The target was the crossover junction endodeoxyribonuclease RusA from Thermincola ferriacetica, a member of an enzyme family that resolves Holliday junctions in DNA. Its binding site comprised the N-terminal strand, a stretch of neighboring helix and the adjoining loops.

Target sequence: MLEKITLIIPGRPVPMVRMTRRGKYVKPRAQQYLDYLNAIAGYCYTVRPRPLLWDNISVDAAVYLPEGRRGDLDNYLKAFLDGLQRGGVFTDDKIVTEARVKIIPCPRGREKAEITIRKIG

Starting design, an 88-residue minibinder: MSEEEIVELPTVILSGGGREISIRFFIENGRPRVEVTDITENDDGVSYLSETIEHYKRMRDRYRKEGDEPAAEFLSNVIRFLEELASR

Predicted structure:
């Protein structure tokens, strides 16, 4: 019985940047965010077996970053949730009933995201 | 393994029923391979994707014969994951 999936995604995590109609297609930071979402979705598309679609899930994200400048914590979580949905891990975001995110310090060059999806019930 | 031709995907860890399998898929010179760590079955190494699928099918069938349906169901999910990789 499968209960948990963890994705270990290499590369520096990119936090959500708000995309208004005025800034959606022109700002470099918005493009960086879209590229990261597409990368997450591509990973999910490749590793996403259909029997792993559950009715109620929790998402726990660990964001590995070196000390220094970073985005706001909640924007990393939004990036991961958007990426997972875009990648088909869930289609109805109402099934995500619990979500957590934390920053974990790491040496330069060790940046990654660990995203754990757990079945609830 | 050639540095020049490796295409790697993120590591995926599948867990359930007290079992945990870590899978890293990669393509080496056009051939799909997986690095697997399966602590429960003491199975650790790198094999071709097709050989790994057949290994887990045999293990699933063994668990079914033994009546361990939770283990067989977990392995069915692992097999389906690996077959999805093979179809990509």
């Amino acid at each position: 019985m499968l209960e948990k999936i963890t994705l270990i995604i290499p590369g520096r995590p990119v936090p959500m940047v708000r995309m208004t109609r005025r800034g959606k297609y022109v700002k470099p930071r918005a493009q960086q965010y879209l590229d990261y979402l597409n990368a997450i979705a591509g990973y999910c598309y490749t590793v996403r077996p259909r029997p792993l679609l559950w009715d109620n899930i929790s998402v726990d994200a660990a964001v590995y970053l070196p000390e220094g400048r970073r985005g706001d914590l909640d924007n990393y979580l939004k990036a991961f949730l958007d990426g997972l949905q875009r990648g088909g891990v869930f289609t109805d975001d109402k099934i995500v009933t619990e979500a957590r995110v934390k920053i974990i310090p790491c040496p330069r060059g060790r940046e990654k995201a660990e995203i754990t999806i757990r079945k609830i019930g | 393994m050639s540095e020049e031709e490796i295409v790697e995907l993120p590591t995926v860890i599948l867990s359930g029923g007290g079992r945990e399998i870590s899978i890293r898929f990669f393509i080496e010179n056009g051939r799909p391979r997986v690095e697997v760590t399966d602590i429960t079955e003491n199975d650790d190494g790198v094999s071709y994707l097709s050989e790994t699928i057949e290994h887990y099918k045999r293990m699933r069938d063994r668990y079914r014969k033994e009546g361990d349906e939770p283990a067989a169901e977990f392995l069915s999910n692992v097999i389906r994951f690996l077959e999805e990789l093979a179809s990509r």

Every structure and outcome described here came from computation rather than experiment.

At the outset, the binder's first strand paired with the target's N-terminal strand. Binder Thr11, Ile13 and Ser15 made backbone hydrogen bonds to target Ile8, Thr6 and Glu3/Lys4, respectively. Between them, binder Val12 packed against target Leu7 and Val47, and binder Leu14 against target Leu2 and Ile5. The binder's second helix ran from the target's Met1 and Leu2 to the region around its Val47. Each candidate was made from the best design so far, the baseline, and compared with it. Substitutions always refer to the binder.

The first candidate combined L14A and E73I, and it ranked far worse. No reliable binding arrangement emerged. Binder Leu14 had covered target Leu2 and Ile5, while binder Glu73, in the second helix, had rested against target Met1. Alanine's methyl group cannot fill the space of a leucine, so a hydrophobic cavity was a plausible cause, although E73I may have contributed.

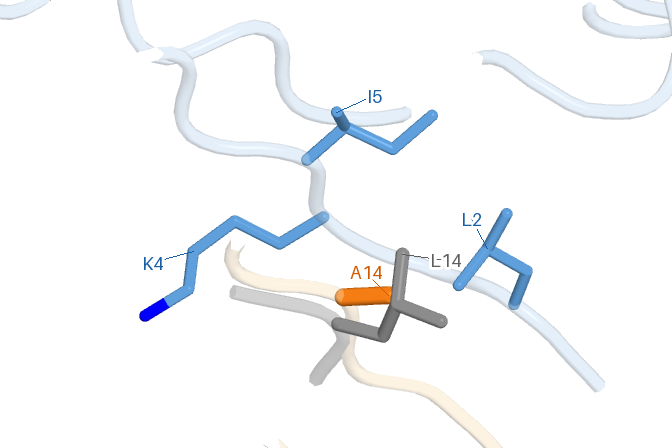
L14A beside target Leu2, Lys4 and Ile5, with the old side chain gray, the new one orange and target residues blue. In every panel, a dashed line is a polar contact in that particular model; the discussion ignores those that don't recur across predictions.

With P70A and R88Q, the ranking was essentially unchanged, and the baseline stayed. In the second helix, binder Ala70 only grazed target Met1, as proline had. At the binder's C-terminus, Arg88 had packed on target Tyr45 but sat near the like-charged target Arg48, whereas glutamine merely brushed target Thr46. Relief from repulsion may have offset the lost packing, which also included that of binder Leu9 and Leu85.

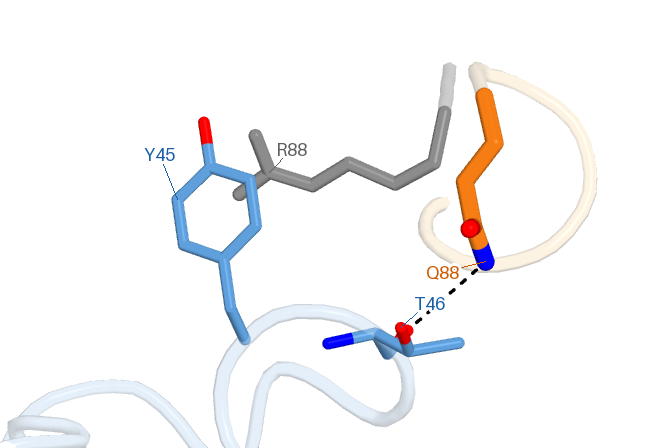
R88Q with target Tyr45 and Thr46.

A candidate carrying T11S, V12P, I13R and L14A underperformed severely in silico. These consecutive residues had formed the heart of the paired strand, and without them the binder could not be placed with confidence. Proline lacks a backbone NH and fits poorly within a strand, and the substitutions also removed three β-branched residues, a class that favors extended backbones. Their individual effects could not be separated.

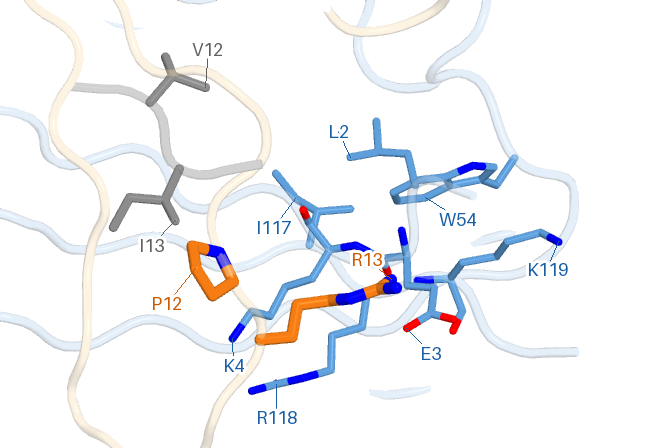
V12P and I13R, with the variant laid onto the earlier design's pose, near target Leu2, Glu3, Lys4, Trp54 and Ile117 to Lys119.

The combination of P10G, P70E, N77E and A86R was computed to be favorable. In the first strand, binder Pro10 had packed against target Tyr43. Glycine made only light contact, but the backbone of neighboring binder Thr11 now hydrogen-bonded to that tyrosine, perhaps because the strand had more freedom to adjust. Binder Phe25 also gained packing on target Thr46 and Val47, while binder Leu9 and Leu85 lost theirs.

In the second helix, binder Glu70 formed a backbone hydrogen bond with target Met1, despite lying near the like-charged target Glu3. Binder Glu77 kept asparagine's packing on target Leu2 and added a hydrogen bond to its backbone. Binder Arg86 made no lasting contact. The credit belonged to the group, and all four substitutions entered the baseline.

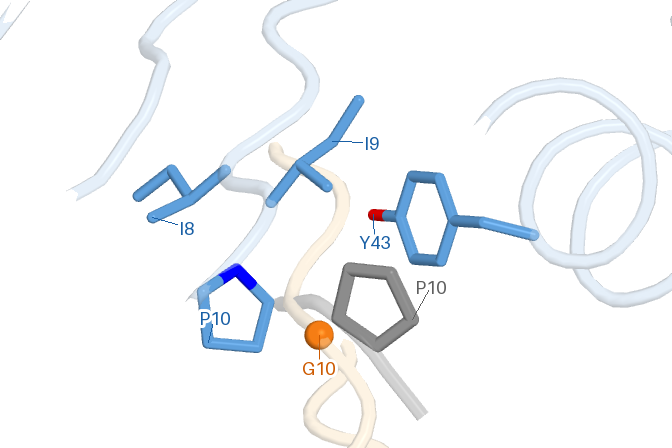
P10G with target Ile8, Ile9, Pro10 and Tyr43.

Next came G10P, G16H, E73R and E77N, which together ranked much worse. The prediction gave no dependable pose. Two of the substitutions reversed recent changes, while the others put histidine at the strand's end, near target Met1 and Glu3, and reversed the charge of the binder residue packing on Met1. Crowding around the target's N-terminus was possible, but there were no new contacts to inspect.

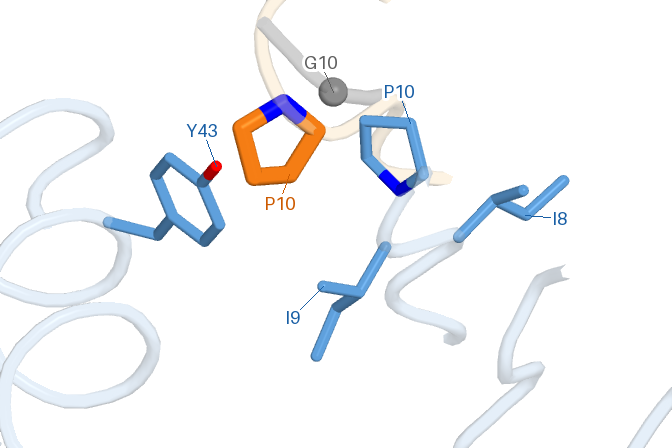
G10P shown with target Ile8, Ile9, Pro10 and Tyr43.

F25L with E84D was computed to be about neutral and was not retained. In the second strand, binder Phe25 had covered target Thr46 and Val47, whereas leucine only just reached Val47. In the second helix, binder Asp84 preserved glutamate's salt bridge to target Arg50 and added packing on target Pro49, possibly in compensation. The bond between binder Glu70 and target Met1 also vanished, suggesting that its loss alone need not be costly.

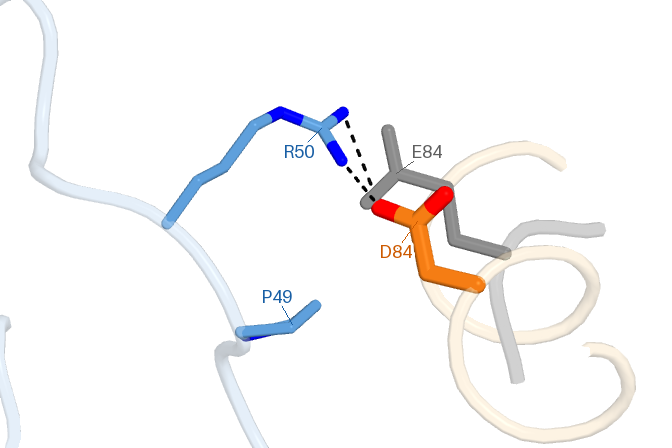
E84D beside target Pro49 and Arg50.

The pair E8M and F81M underperformed the baseline in silico. Binder Glu8, early in the first strand, had hardly touched target Pro10, and methionine found no stable contact. In the second helix, binder Phe81 had packed on target Val47, but methionine settled against target Pro49 instead. A flexible chain may have covered the helix end less well than a rigid ring, though binder Phe74 also lost its packing on target Met1.

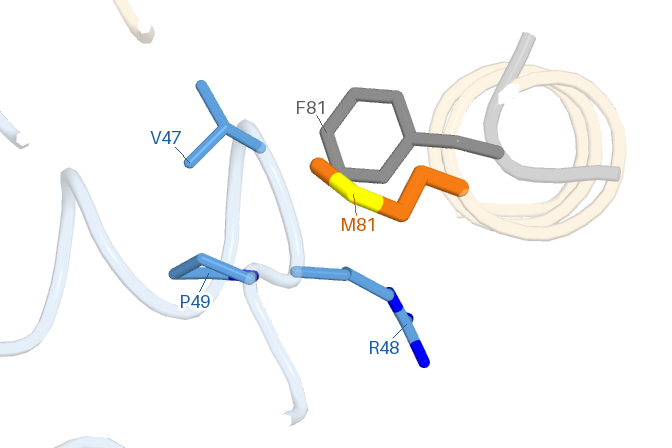
F81M with target Val47, Arg48 and Pro49.

Substituting S15E, H55F, F74N and R88Q together ranked worse. Binder Glu15 kept the strand pairing and added a salt bridge to target Lys4. Binder Phe55, at a previously uninvolved position in the first helix, packed on target Tyr45, Thr46 and Pro49. However, binder Asn74 gave up phenylalanine's contacts with target Met1 and Leu2, and binder Gln88 lost arginine's contact with target Pro49. The whole pose shifted, breaking the bond from binder Thr11 to target Tyr43. Attractive new contacts apparently did not repay the disruption of existing ones.

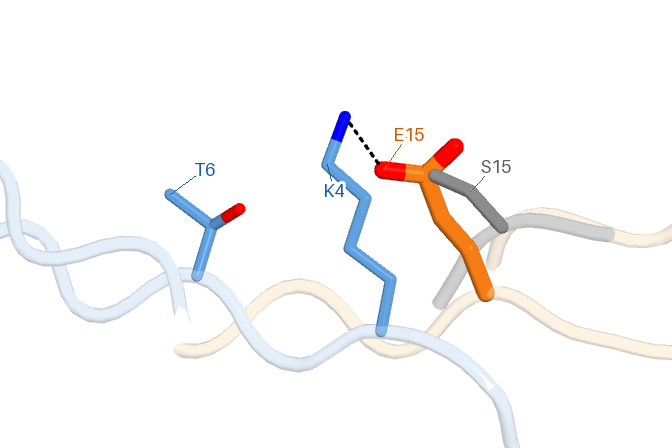
S15E next to target Lys4 and Thr6.

The single substitution L85V outperformed the baseline by a wide margin in silico and was carried forward. Near the end of the second helix, binder Leu85 had only brushed target Thr46. Valine made no persistent contact, and binder Arg88 lost its packing on target Pro49. These contacts did not explain the gain, although a shorter side chain might have let the helix settle differently.

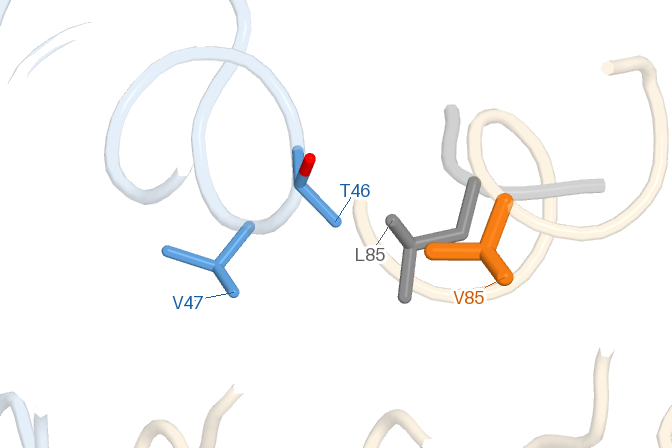
L85V near target Thr46 and Val47.

R33V, in the binder's third strand, was computed to be strongly unfavorable. Neither arginine nor valine held a contact with the target. Even so, binder Glu20 lost a salt bridge to target Lys4, and binder Phe25 lost its packing on target Thr46, while binder Val85 and Arg88 gained some packing. The effect was presumably indirect, through the way the binder's sheet held its interface residues.

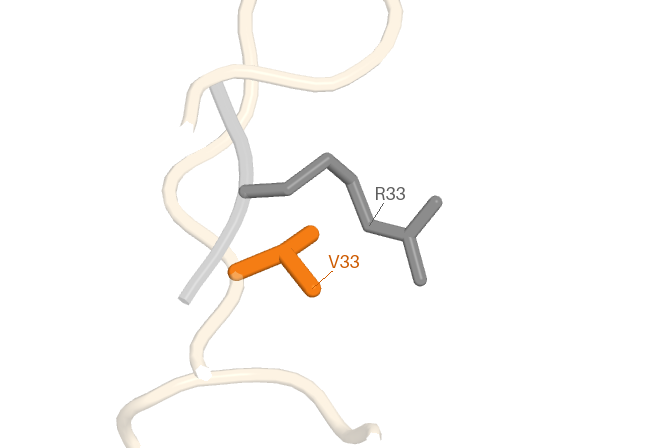
R33V, with no target residue close enough to be drawn.

Another candidate, I13K, ranked far below the baseline. Like isoleucine, binder Lys13 paired its backbone with target Thr6 and packed against it. Nearby, though, binder Val12 lost target Val47 and binder Phe25 lost target Thr46. Isoleucine's branched, hydrophobic side chain may have steadied the strand in a way that flexible, charged lysine could not.

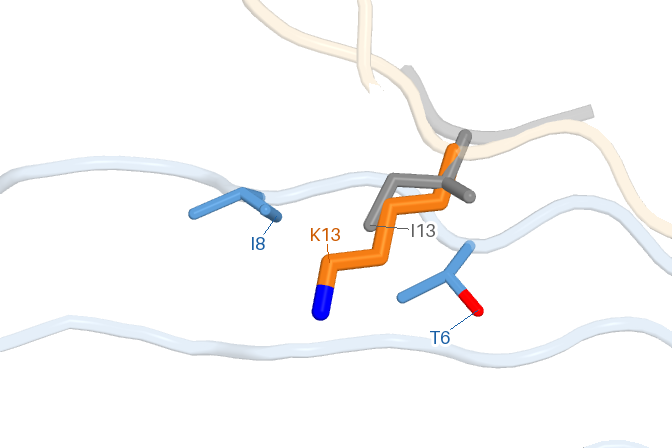
I13K with target Thr6 and Ile8.

Together, E8P, L9Q, G10A and L14A underperformed heavily in silico. No trustworthy complex was predicted. The first three positions had lain lightly against the target around its Pro10, whereas binder Leu14 had packed firmly on target Leu2 and Ile5. This was the third candidate with L14A to lose its pose, a pattern that implicated the leucine, although each had carried other substitutions too.

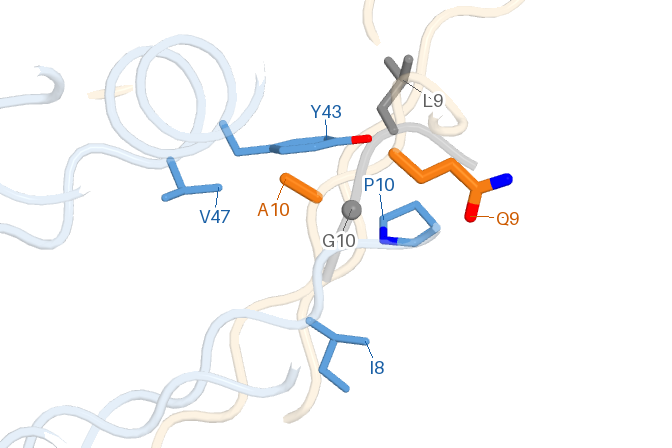
G10A and L9Q with target Ile8, Pro10, Tyr43 and Val47.

For F74I alone, the computed effect was very unfavorable. Binder Phe74 had packed on both target Met1 and Leu2, and isoleucine scarcely reached either. Binder Glu77 also lost its packing on Leu2, and binder Glu70 its bond to Met1. Hydrophobicity alone thus seemed insufficient here, and the ring's reach and broad face probably mattered, consistent with the earlier loss of contact by asparagine.

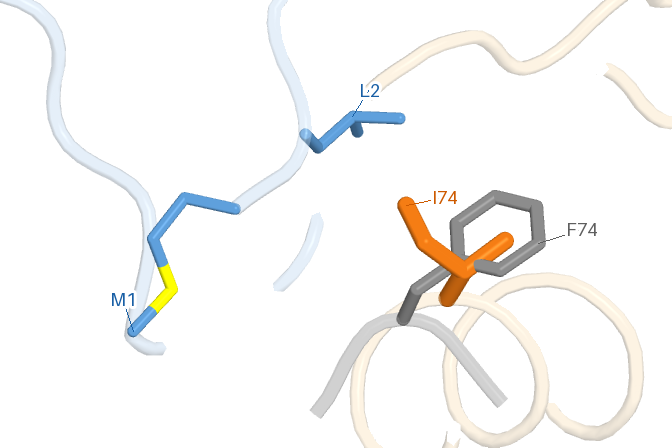
F74I beside target Met1 and Leu2, with the old binder laid onto the new pose.

T11V ranked far worse than the baseline. Binder Val11 retained threonine's packing on target Ile8 and its backbone hydrogen bonds to target Ile8 and Tyr43, although binder Phe25 and Glu70 lost contacts elsewhere. The two side chains have nearly the same shape, so the hydroxyl appeared to matter, but the local contacts did not reveal why.

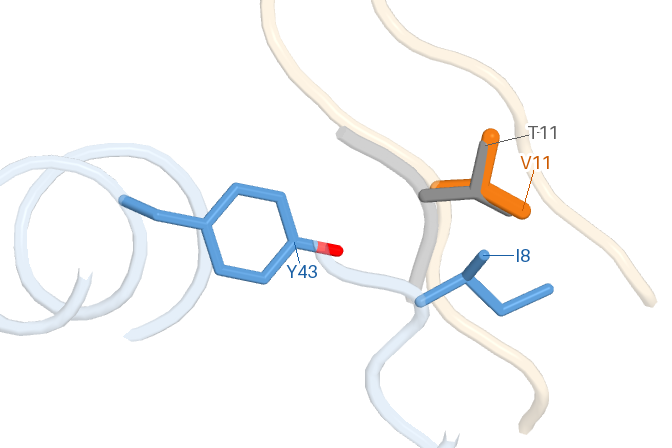
T11V with target Ile8 and Tyr43.

With V7I and I27T, the candidate greatly outperformed the baseline in silico, and both substitutions were kept. The positions lay in the binder's first and second strands, and neither held a target contact before or after. Binder Glu84 switched its salt bridge from target Arg50 to Arg48, while binder Val12 and Phe81 lost packing on target Leu7 and Val47, respectively. An adjustment within the binder's sheet was conceivable, but the contacts did not account for so large a gain.

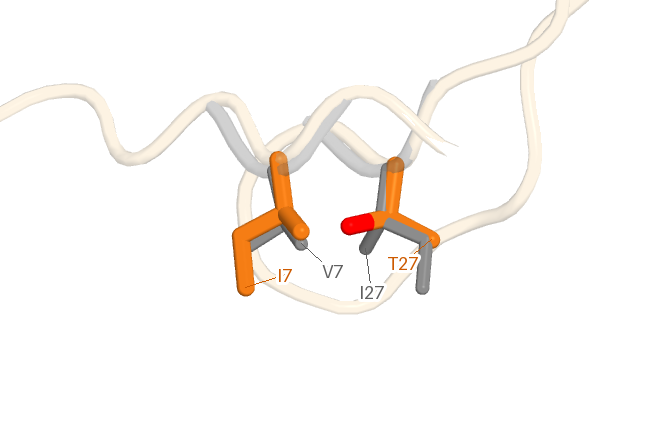
V7I and I27T, with no target residue near enough to be drawn.

F81Y combined with E84V was computed to be unfavorable. Binder Phe81 had by now only skimmed target Val47 and Arg48, and tyrosine added a hydrogen bond to the Val47 backbone. Binder Val84, however, could not replace glutamate's salt bridge to target Arg48. Losing the acid beside this arginine-rich loop may have outweighed the new bond, which would fit the earlier tolerance of aspartate.

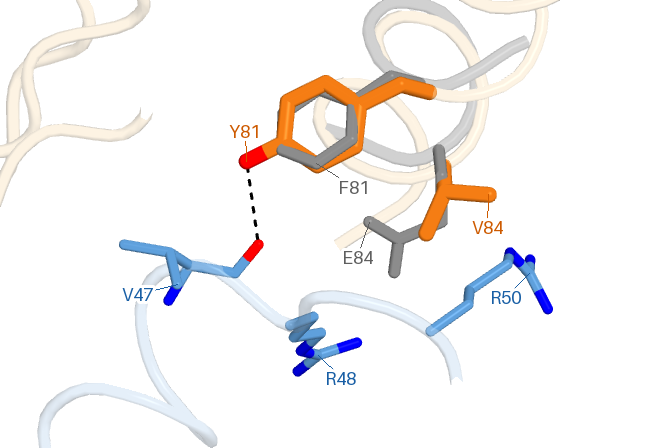
F81Y and E84V with target Val47, Arg48 and Arg50.

A much worse ranking followed from E70D and F74S. Binder Asp70 made only glancing contact with target Met1, in place of glutamate's backbone bond. Binder Ser74 hydrogen-bonded to the Met1 backbone but gave up the ring's packing on target Met1 and Leu2. Farther away, binder Val12 lost target Val47 and binder Glu84 lost its salt bridge. As with isoleucine and asparagine, the missing aromatic surface was a likely culprit.

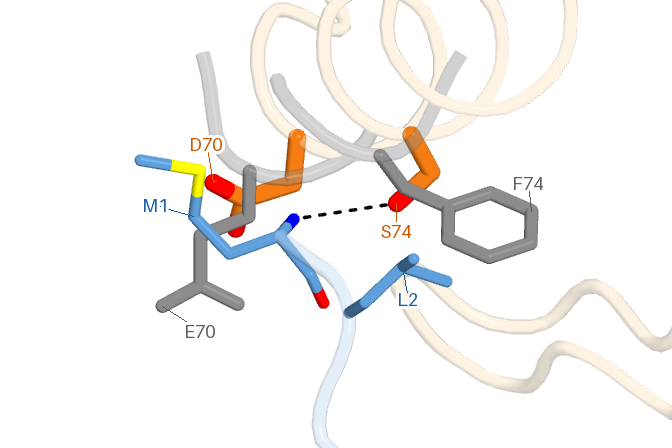
F74S and E70D beside target Met1 and Leu2.

Paired with R88Q, E70D underperformed in silico. This time binder Asp70 kept the backbone bond to target Met1 and added another hydrogen bond there. Binder Gln88 still packed on target Arg48 but lost arginine's hydrogen bonds to the backbone of target Thr46 and Val47. Those bonds at the helix end may have been worth more than the nearby charge repulsion cost. Arg88 had lacked them in the starting design, which could explain why R88Q was tolerated then.

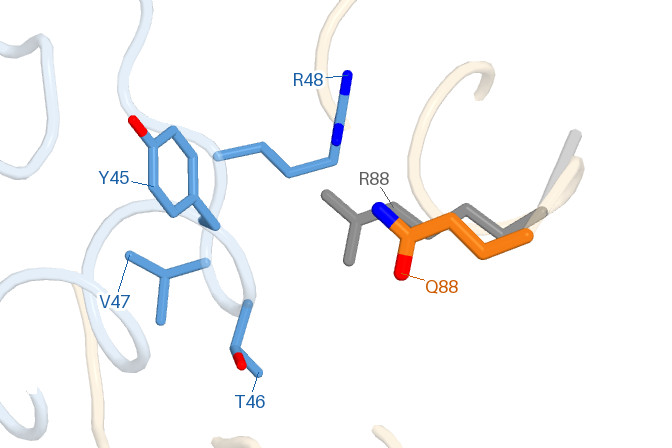
R88Q with target Tyr45, Thr46, Val47 and Arg48.

Restoring two starting residues through G10P and E77N was computed to be highly unfavorable. Binder Asn77 packed on target Leu2 just as glutamate did in this baseline. Binder Pro10 packed more closely than glycine on target Tyr43 and Val47, yet binder Thr11 lost its bond to Tyr43, and binder Leu9 and Phe25 both lost target Thr46. This suggested that proline hindered the strand's fit, although the two reversions were never tested apart.

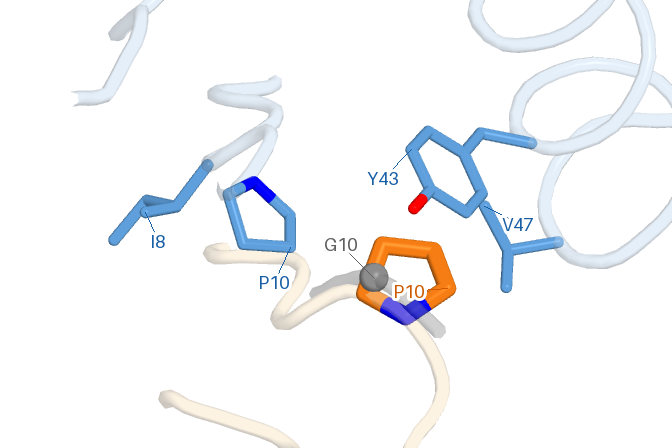
G10P with target Ile8, Pro10, Tyr43 and Val47.

The best design overall was therefore the baseline carrying V7I, P10G, I27T, P70E, N77E, L85V and A86R. It ranked far better than the start, and its interface was predicted with confidence.

Final design: MSEEEIIELGTVILSGGGREISIRFFTENGRPRVEVTDITENDDGVSYLSETIEHYKRMRDRYRKEGDEEAAEFLSEVIRFLEEVRSR

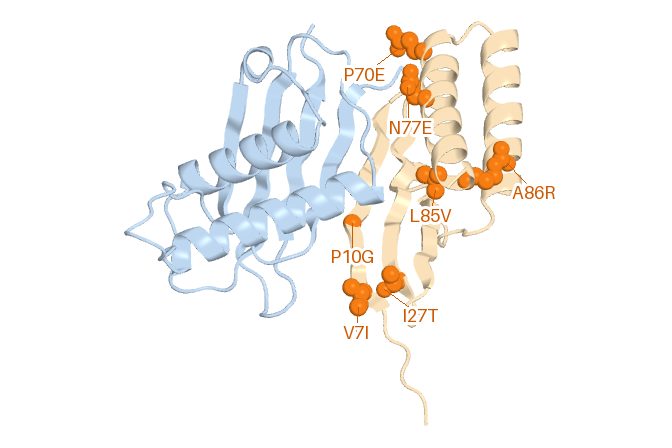
The whole final complex, with the target pale blue, the binder pale orange and side chains that differ from the start as orange spheres.

For this target, the predictions favored a binder strand paired through its backbone with target Glu3 to Ile8. Binder Thr11, Val12, Ile13, Leu14 and Ser15 carried that pairing and its packing, with threonine preferred to valine at position 11 and isoleucine to lysine at 13. The better designs kept a large hydrophobic residue at binder position 14, over target Leu2 and Ile5, and had glycine at 10, beside target Tyr43. The target's Met1 and Leu2 were best served by an aromatic ring at binder position 74, flanked by glutamates at 70, 73 and 77.

Around the target's Thr46 to Arg50, the predictions favored hydrophobic cover from binder Leu9, Val12 and Phe25, an acid at position 84, the smaller valine at 85 and an arginine at 88 that reached the target backbone. Away from direct contact, they favored keeping binder Arg33 and the Ile7/Thr27 pair. They argued against prolines in the pairing strand, shrinking binder Leu14 or Phe74, and giving up established packing to gain an isolated hydrogen bond or salt bridge.